The target is a reactive intermediate/imine deaminase, and the binder is a nanobody modelled against a patch of its helices and loops. All structures and binding effects described here come from computation rather than measurement.

Target sequence: MPGTESHSSPSRGVVSTPRAPKAIGPYSQGIKAGDFLFTAGEAGVDPASGKLVEGGITAQTRQALENIRAILEAAGSSLRSVVKCGVFLADLADFQAMNAVYAEFFPADKGPPARTTVQAAKLPMSALVEIDAVVLLA

Starting nanobody: QVQLVESGGGLVQSGDSLRLSCTASGRTVSKDDLGWYRQAPGKRRELVADIDDDGRTTYADSVKGRFTISRDNTKDTVYLQMNSLKPEDTAVYYCNAKPPKTRDDYWGKGTQVTVSS

Here is the predicted structure of the unmutated complex.
Amino acid sequence: MPGTESHSSPSRGVVSTPRAPKAIGPYSQGIKAGDFLFTAGEAGVDPASGKLVEGGITAQTRQALENIRAILEAAGSSLRSVVKCGVFLADLADFQAMNAVYAEFFPADKGPPARTTVQAAKLPMSALVEIDAVVLLA
Amino acid sequence: QVQLVESGGGLVQSGDSLRLSCTASGRTVSKDDLGWYRQAPGKRRELVADIDDDGRTTYADSVKGRFTISRDNTKDTVYLQMNSLKPEDTAVYYCNAKPPKTRDDYWGKGTQVTVSS
Repeated sequence: MPGTESHSSPSRGVVSTPRAPKAIGPYSQGIKAGDFLFTAGEAGVDPASGKLVEGGITAQTRQALENIRAILEAAGSSLRSVVKCGVFLADLADFQAMNAVYAEFFPADKGPPARTTVQAAKLPMSALVEIDAVVLLA
Repeated sequence: QVQLVESGGGLVQSGDSLRLSCTASGRTVSKDDLGWYRQAPGKRRELVADIDDDGRTTYADSVKGRFTISRDNTKDTVYLQMNSLKPEDTAVYYCNAKPPKTRDDYWGKGTQVTVSS
């Protein structure tokens, strides 16, 4: 049996890393709460420039997932512990192209997380994709 | 019955190196994701490093550049090379195996690593 939490009270903590895009509003990149970590929605933004990456849906999906990965690593976790993703597309016509990149990070044969995928009316910065994640902490 | 047995922990000084080993028995772990977690007193257990069956690795930010995970599937063994140890690395270190597609992780009992300043 894994070791217990250090004590019985739920904990809450902020996760922040320069390896993911700086928050551009009143939100945290990630929040640990009890047994879970919740990430903010991540778009395909280059953390260094603060701008959407070029290369369309494929490049933006990859960068969004790399940004999520960075948040998890800062929190002492990994993509292997993700239990849920939300995927928000500007246009559902991009579903298959997004899905091809997504599968590199969450292979179908390795128990991928639960997922919701929807088309949004509009995404911040006119992004093509935004992804959030829920993680089960060890 | 499945067991993961860690070894290589101990008391060392800041700046020293240690190598942890974890050997599985009762099942083959060559298809599993293998990992090292640690728990310091008063803290939640956190990932240190993991490695999948293709050799792809993840490291926690706190250990990048200092720690290296590797595996030997012929021995059902995962290793953690820990260099440039700091007092902040003091913890019980646990081995973990995650079978493909199943939710049931296997855990070792842990090995203490203590780093004095």

Numbering runs sequentially along each chain, not by an antibody scheme. Initially, binder D33, D50 and D52 form salt bridges with target R80. In the binder's framework, R44, D61 and K64 pair with target D35, R19 and E73, respectively. Each candidate alters the parent sequence, the best design so far.

## Candidate 1

Problem: Binder D53, in CDR2, forms a salt bridge with target K110. Is D53E likely to make the binder stickier?

Solution: No, likely far less sticky. No reliable binding arrangement emerges. The charge is preserved, so the extra length may be responsible.

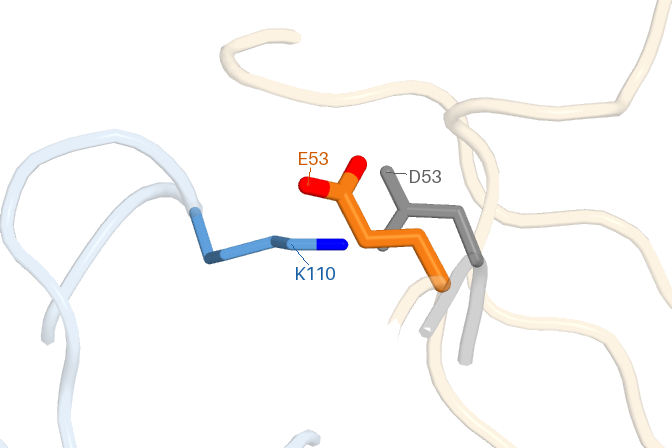
D53E beside target K110, with the old side chain gray, the new one orange and the target's residues blue. These views use one predicted model apiece and draw its polar contacts as dashes; the text goes by what most predictions agree on, which may be fewer bonds.

## Candidate 2

Problem: D53Y puts an aromatic ring in place of that same partner of target K110. Is it harmful or helpful to the complex?

Solution: Very harmful, by prediction. The binder's placement becomes uncertain, plausibly because tyrosine adds bulk and removes the charge.

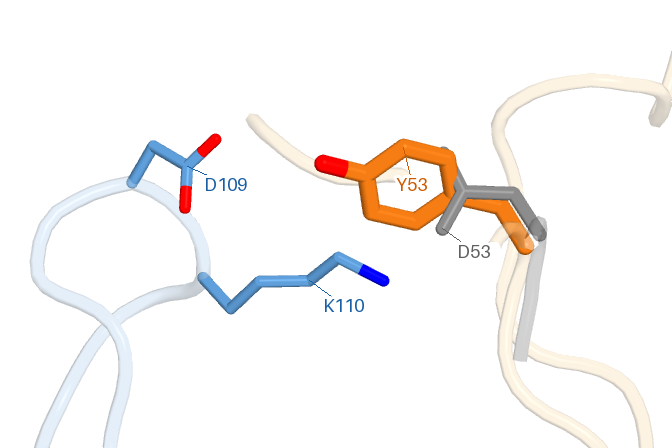
D53Y overlaid on the earlier pose, near target D109 and K110.

## Candidate 3

Problem: Binder K101, in CDR3, grazes target D109. Evaluate K101P: better binder, worse binder, or equivalent?

Solution: A better predicted binder, and the new parent sequence. Proline only brushes target G111, but binder R103 gains contact with target R80 and a hydrogen bond to the K110 backbone, while binder D33 loses its salt bridge to K110. Proline may help by restraining the loop.

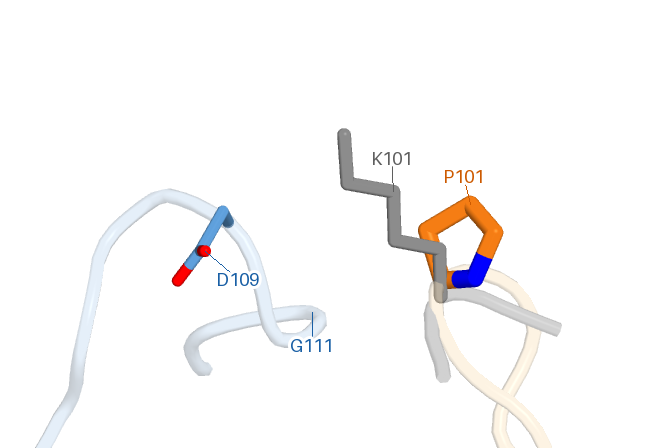
K101P near target D109 and G111.

## Candidate 4

Problem: With P101 in place, binder D53 still pairs with target K110. Is D53Y likely to make this binder stickier?

Solution: No, likely much less sticky. Again there is no dependable pose, suggesting that the altered CDR3 cannot compensate.

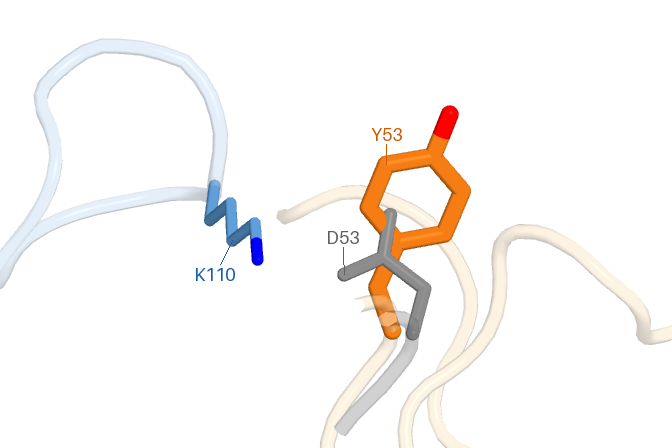
D53Y superimposed on the earlier pose, beside target K110.

## Candidate 5

Problem: Binder P101 lightly contacts target G111. Is P101H harmful or helpful?

Solution: Predicted to be very harmful. Histidine rests against target D109 and hydrogen-bonds to its backbone, but binder P100 and R103 lose their packing against target K110 and R80, and binder R44 loses its bond to target A138. Those losses may outweigh the local gain.

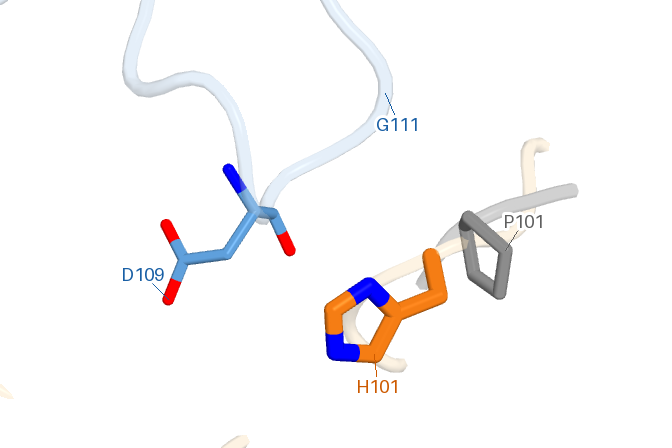
P101H with target D109 and G111.

## Candidate 6

Problem: Binder T58, in CDR2, lies against target E73 and S78 and hydrogen-bonds to R80. Is T58Q better, worse, or equivalent?

Solution: A worse binder in the model. Glutamine keeps target S78 but trades E73 and R80 for contact with R69 and a bond to the L79 backbone. It may be too long for the original niche.

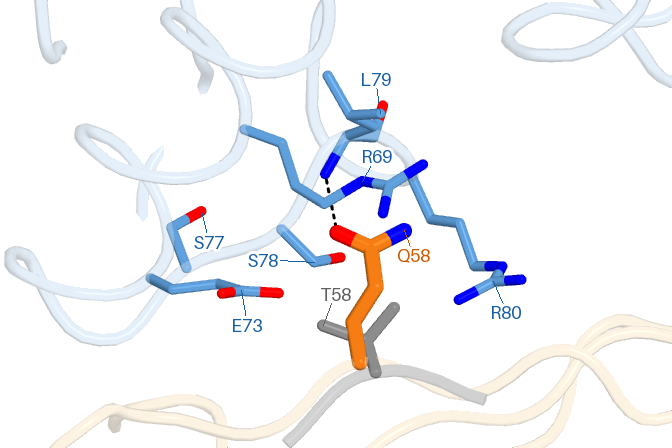
T58Q among target R69, E73, S78, L79 and R80.

## Candidate 7

Problem: Binder D52, in CDR2, forms salt bridges with target R80 and K110. Is D52N likely to improve stickiness?

Solution: No, likely far less sticky, with no trustworthy placement. Asparagine is similar in size but neutral, which points to charge as the important property here.

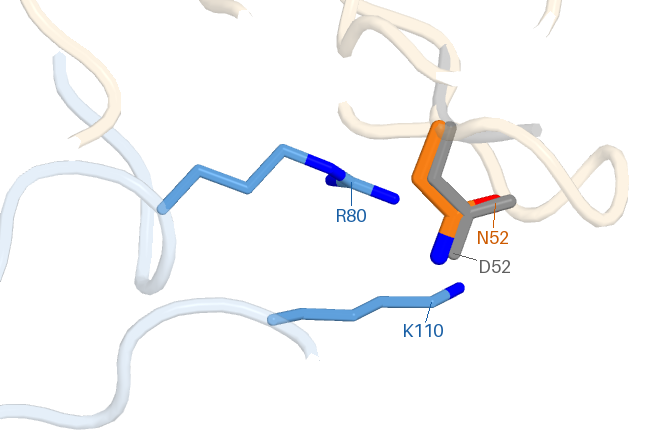
D52N laid over the earlier pose, with target R80 and K110.

## Candidate 8

Problem: Binder D50, in CDR2, hydrogen-bonds to target S78 and pairs with R80. Does D50I harm or help the complex?

Solution: It is predicted to do great harm. The binding geometry is unresolved, but a branched hydrocarbon probably suits these polar neighbours poorly.

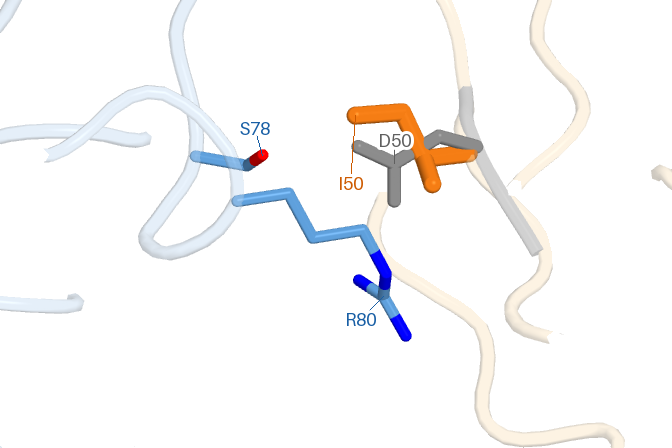
D50I overlaid on the earlier pose, near target S78 and R80.

## Candidate 9

Problem: Return to binder T58, which contacts target E73, S78 and R80. Evaluate T58S: better, worse, or equivalent?

Solution: A better binder by computation, so it becomes the parent sequence. Serine keeps the hydrogen bond to target R80 and sheds the packing against E73 and S78. Taken with glutamine's result, this suggests a preference for a small polar residue.

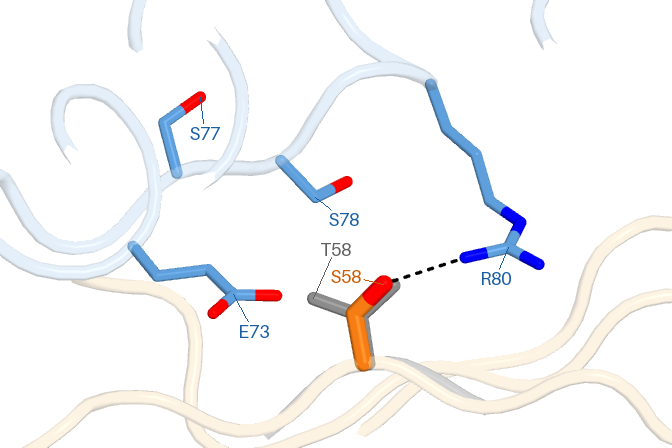
T58S among target E73, S77, S78 and R80.

## Candidate 10

Problem: The parent sequence now carries T58S/K101P, and binder D53 retains its bridge to target K110. Is D53Y likely to be stickier here?

Solution: No, likely far less sticky. The binder again cannot be placed reliably, so the difficulty seems to lie with the substitution itself.

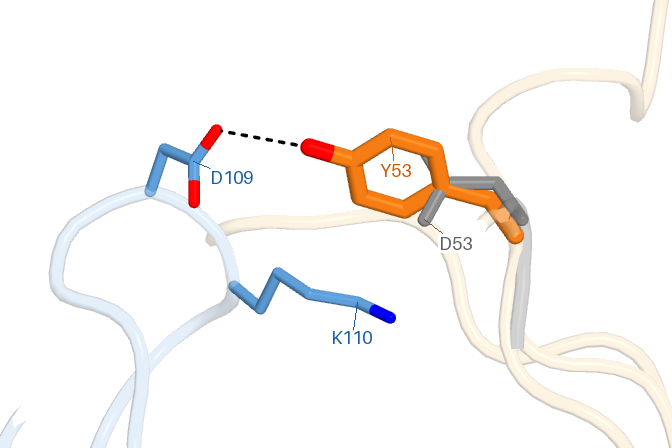
D53Y near target D109 and K110.

## Candidate 11

Problem: Binder R56, in CDR2, hydrogen-bonds to the backbone of target E104 and, through its own backbone, to target R80. Is R56H harmful or helpful?

Solution: Neither; the prediction is roughly neutral, and arginine stays. Histidine keeps only the bond to target R80, so the E104 bond appears dispensable.

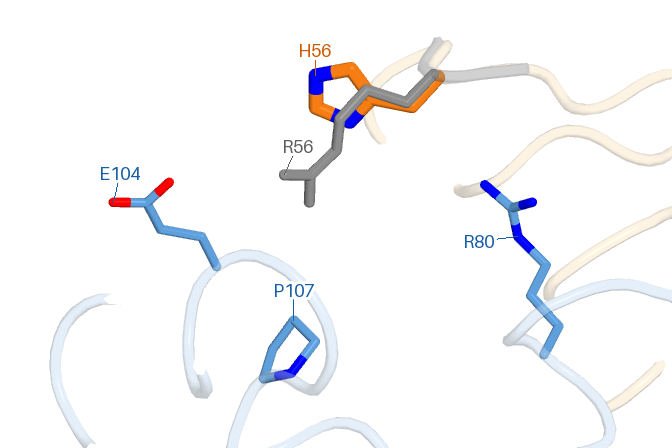
R56H with target R80, E104 and P107.

## Candidate 12

Problem: Binder I51, in CDR2, scarcely reaches target R80. Does I51P give a better, worse, or equivalent binder?

Solution: A better predicted binder, carried forward as the parent sequence. Proline nestles against target R80 and hydrogen-bonds to it through the backbone. Binder D33 and D52 lose their salt bridges to R80; D33 now holds it by a backbone bond, and D52 pairs with target R69. Proline's rigidity may favor this rearranged fit.

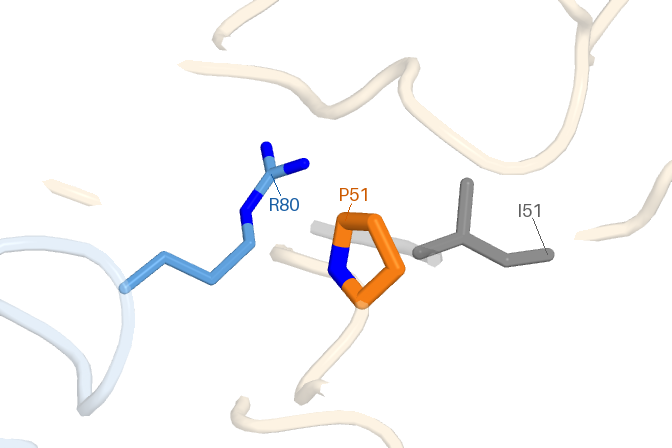
I51P beside target R80.

## Candidate 13

Problem: Binder D54, in CDR2, forms a salt bridge with target R69 near the like-charged E66. Is D54F likely to make the binder stickier?

Solution: No, likely much less sticky. Phenylalanine leans on target E104 instead, and binder D52 loses contact with target L79. The ring probably cannot repay the lost charge pair.

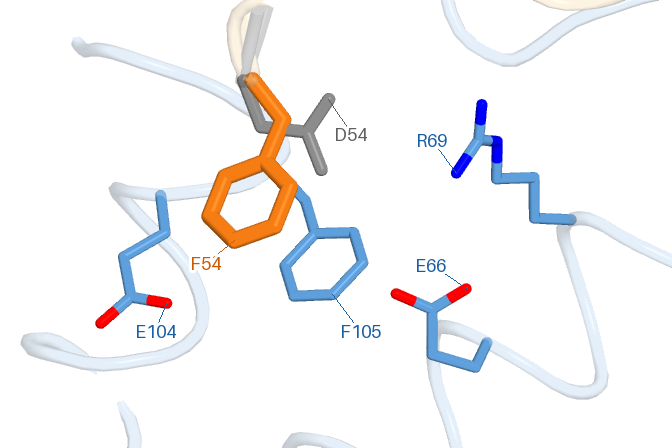
D54F among target E66, R69, E104 and F105.

## Candidate 14

Problem: Binder R56 now pairs with target E66 while lying against the positive R69. Is R56H harmful or helpful in this setting?

Solution: Neither, by prediction, so it is not kept. Histidine still contacts target R69 and hydrogen-bonds to E73. The new bond and reduced repulsion may offset the lost salt bridge.

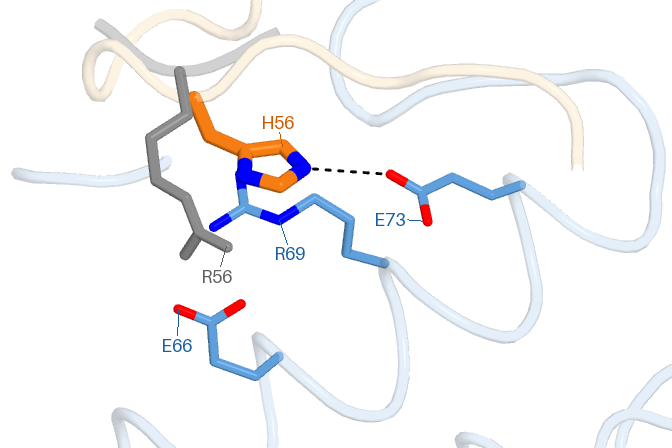
R56H with target E66, R69 and E73.

## Candidate 15

Problem: Binder D50 still bonds to target S78 and pairs with R80. Evaluate D50L: better, worse, or equivalent?

Solution: A worse predicted binder. Leucine touches target R80 but makes neither polar bond, and binder L47 and P51 lose packing against target S78 and R80. Although binder D53 gains a bridge to R80, hydrophobic bulk again seems unwelcome.

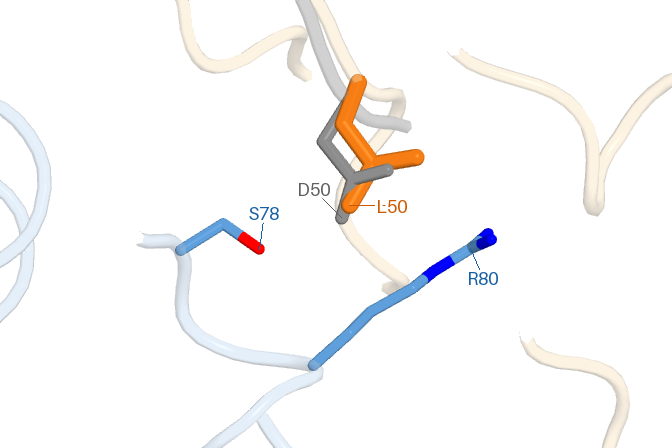
D50L near target S78 and R80.

## Candidate 16

Problem: Binder Y59, in CDR2, just skims target E73. Is Y59F likely to add stickiness?

Solution: No, likely unchanged, and tyrosine stays. Phenylalanine makes the same marginal contact, so the hydroxyl probably contributes little.

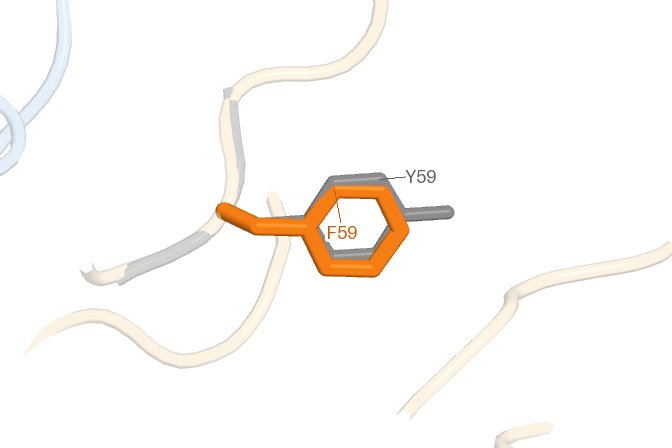
Y59F, with no target residue close enough to draw.

## Candidate 17

Problem: Consider binder D50 again, with its bonds to target S78 and R80. Is D50T harmful or helpful?

Solution: Roughly neutral in the model, so aspartate remains. Threonine hardly reaches target S78, while binder D32 replaces D33 in bonding to target R80 and binder D53 gains contact with it. The salt bridge therefore seems replaceable in this parent sequence, provided the residue stays small and polar.

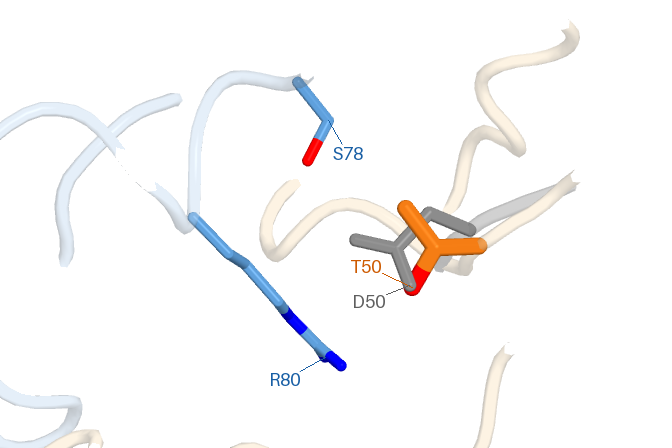
D50T beside target S78 and R80.

## Candidate 18

Problem: Binder D54 is attracted to target R69 but sits near the negative E66. Is the charge reversal D54K better, worse, or equivalent?

Solution: A far worse predicted binder. Lysine pairs with target E104 and touches F105, but approaches the positive R62. As with phenylalanine, the R69 bridge and binder D52's contact with target L79 disappear, a likely shared cause.

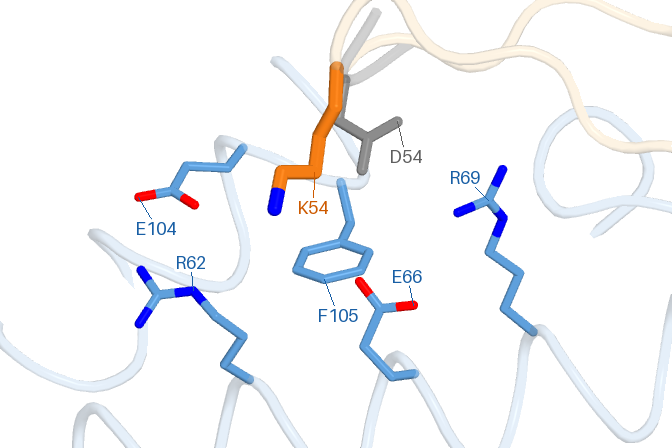
D54K among target R62, E66, R69, E104 and F105.

## What the target wants

The best design is candidate 12, carrying I51P/T58S/K101P. It is predicted to bind far better than the starting nanobody, with a confidently modelled interface.

Final sequence: QVQLVESGGGLVQSGDSLRLSCTASGRTVSKDDLGWYRQAPGKRRELVADPDDDGRTSYADSVKGRFTISRDNTKDTVYLQMNSLKPEDTAVYYCNAKPPPTRDDYWGKGTQVTVSS

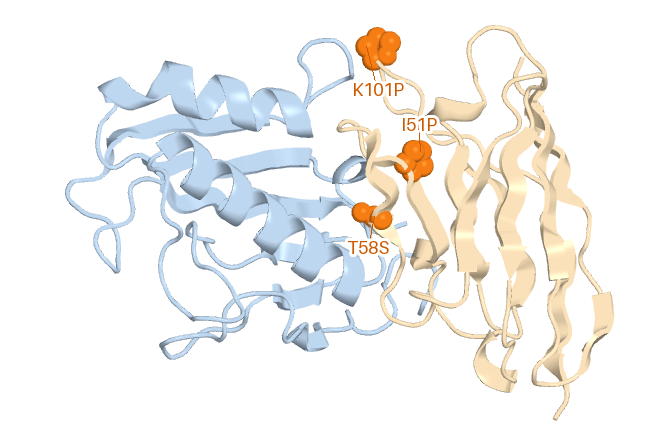
The final complex, with the target pale blue, the binder pale orange and the I51P/T58S/K101P side chains as orange spheres.

The predictions favor an acidic CDR2 facing target R69, R80 and K110. On the binder, that means aspartate at 52, 53 and 54, although 52 and 53 are tested only before I51P rearranges their contacts. They also favor small polar residues at 50 (aspartate or threonine) and 58 (serine), and prolines at 51 and 101, probably for loop shape. Position 56 tolerates histidine, and 59 phenylalanine.

The binder's framework supplies further modelled contacts, all untested by substitution: R44, D61 and K64 make salt bridges, L47 covers target G76 to S78, and Y37 and W107 meet target A138.

The predictions disfavor neutralizing binder D52, enlarging D53, placing an aromatic or positive residue at 54, adding hydrophobic bulk at 50, and using glutamine at 58 or histidine at 101, even where the substitution makes new contacts of its own.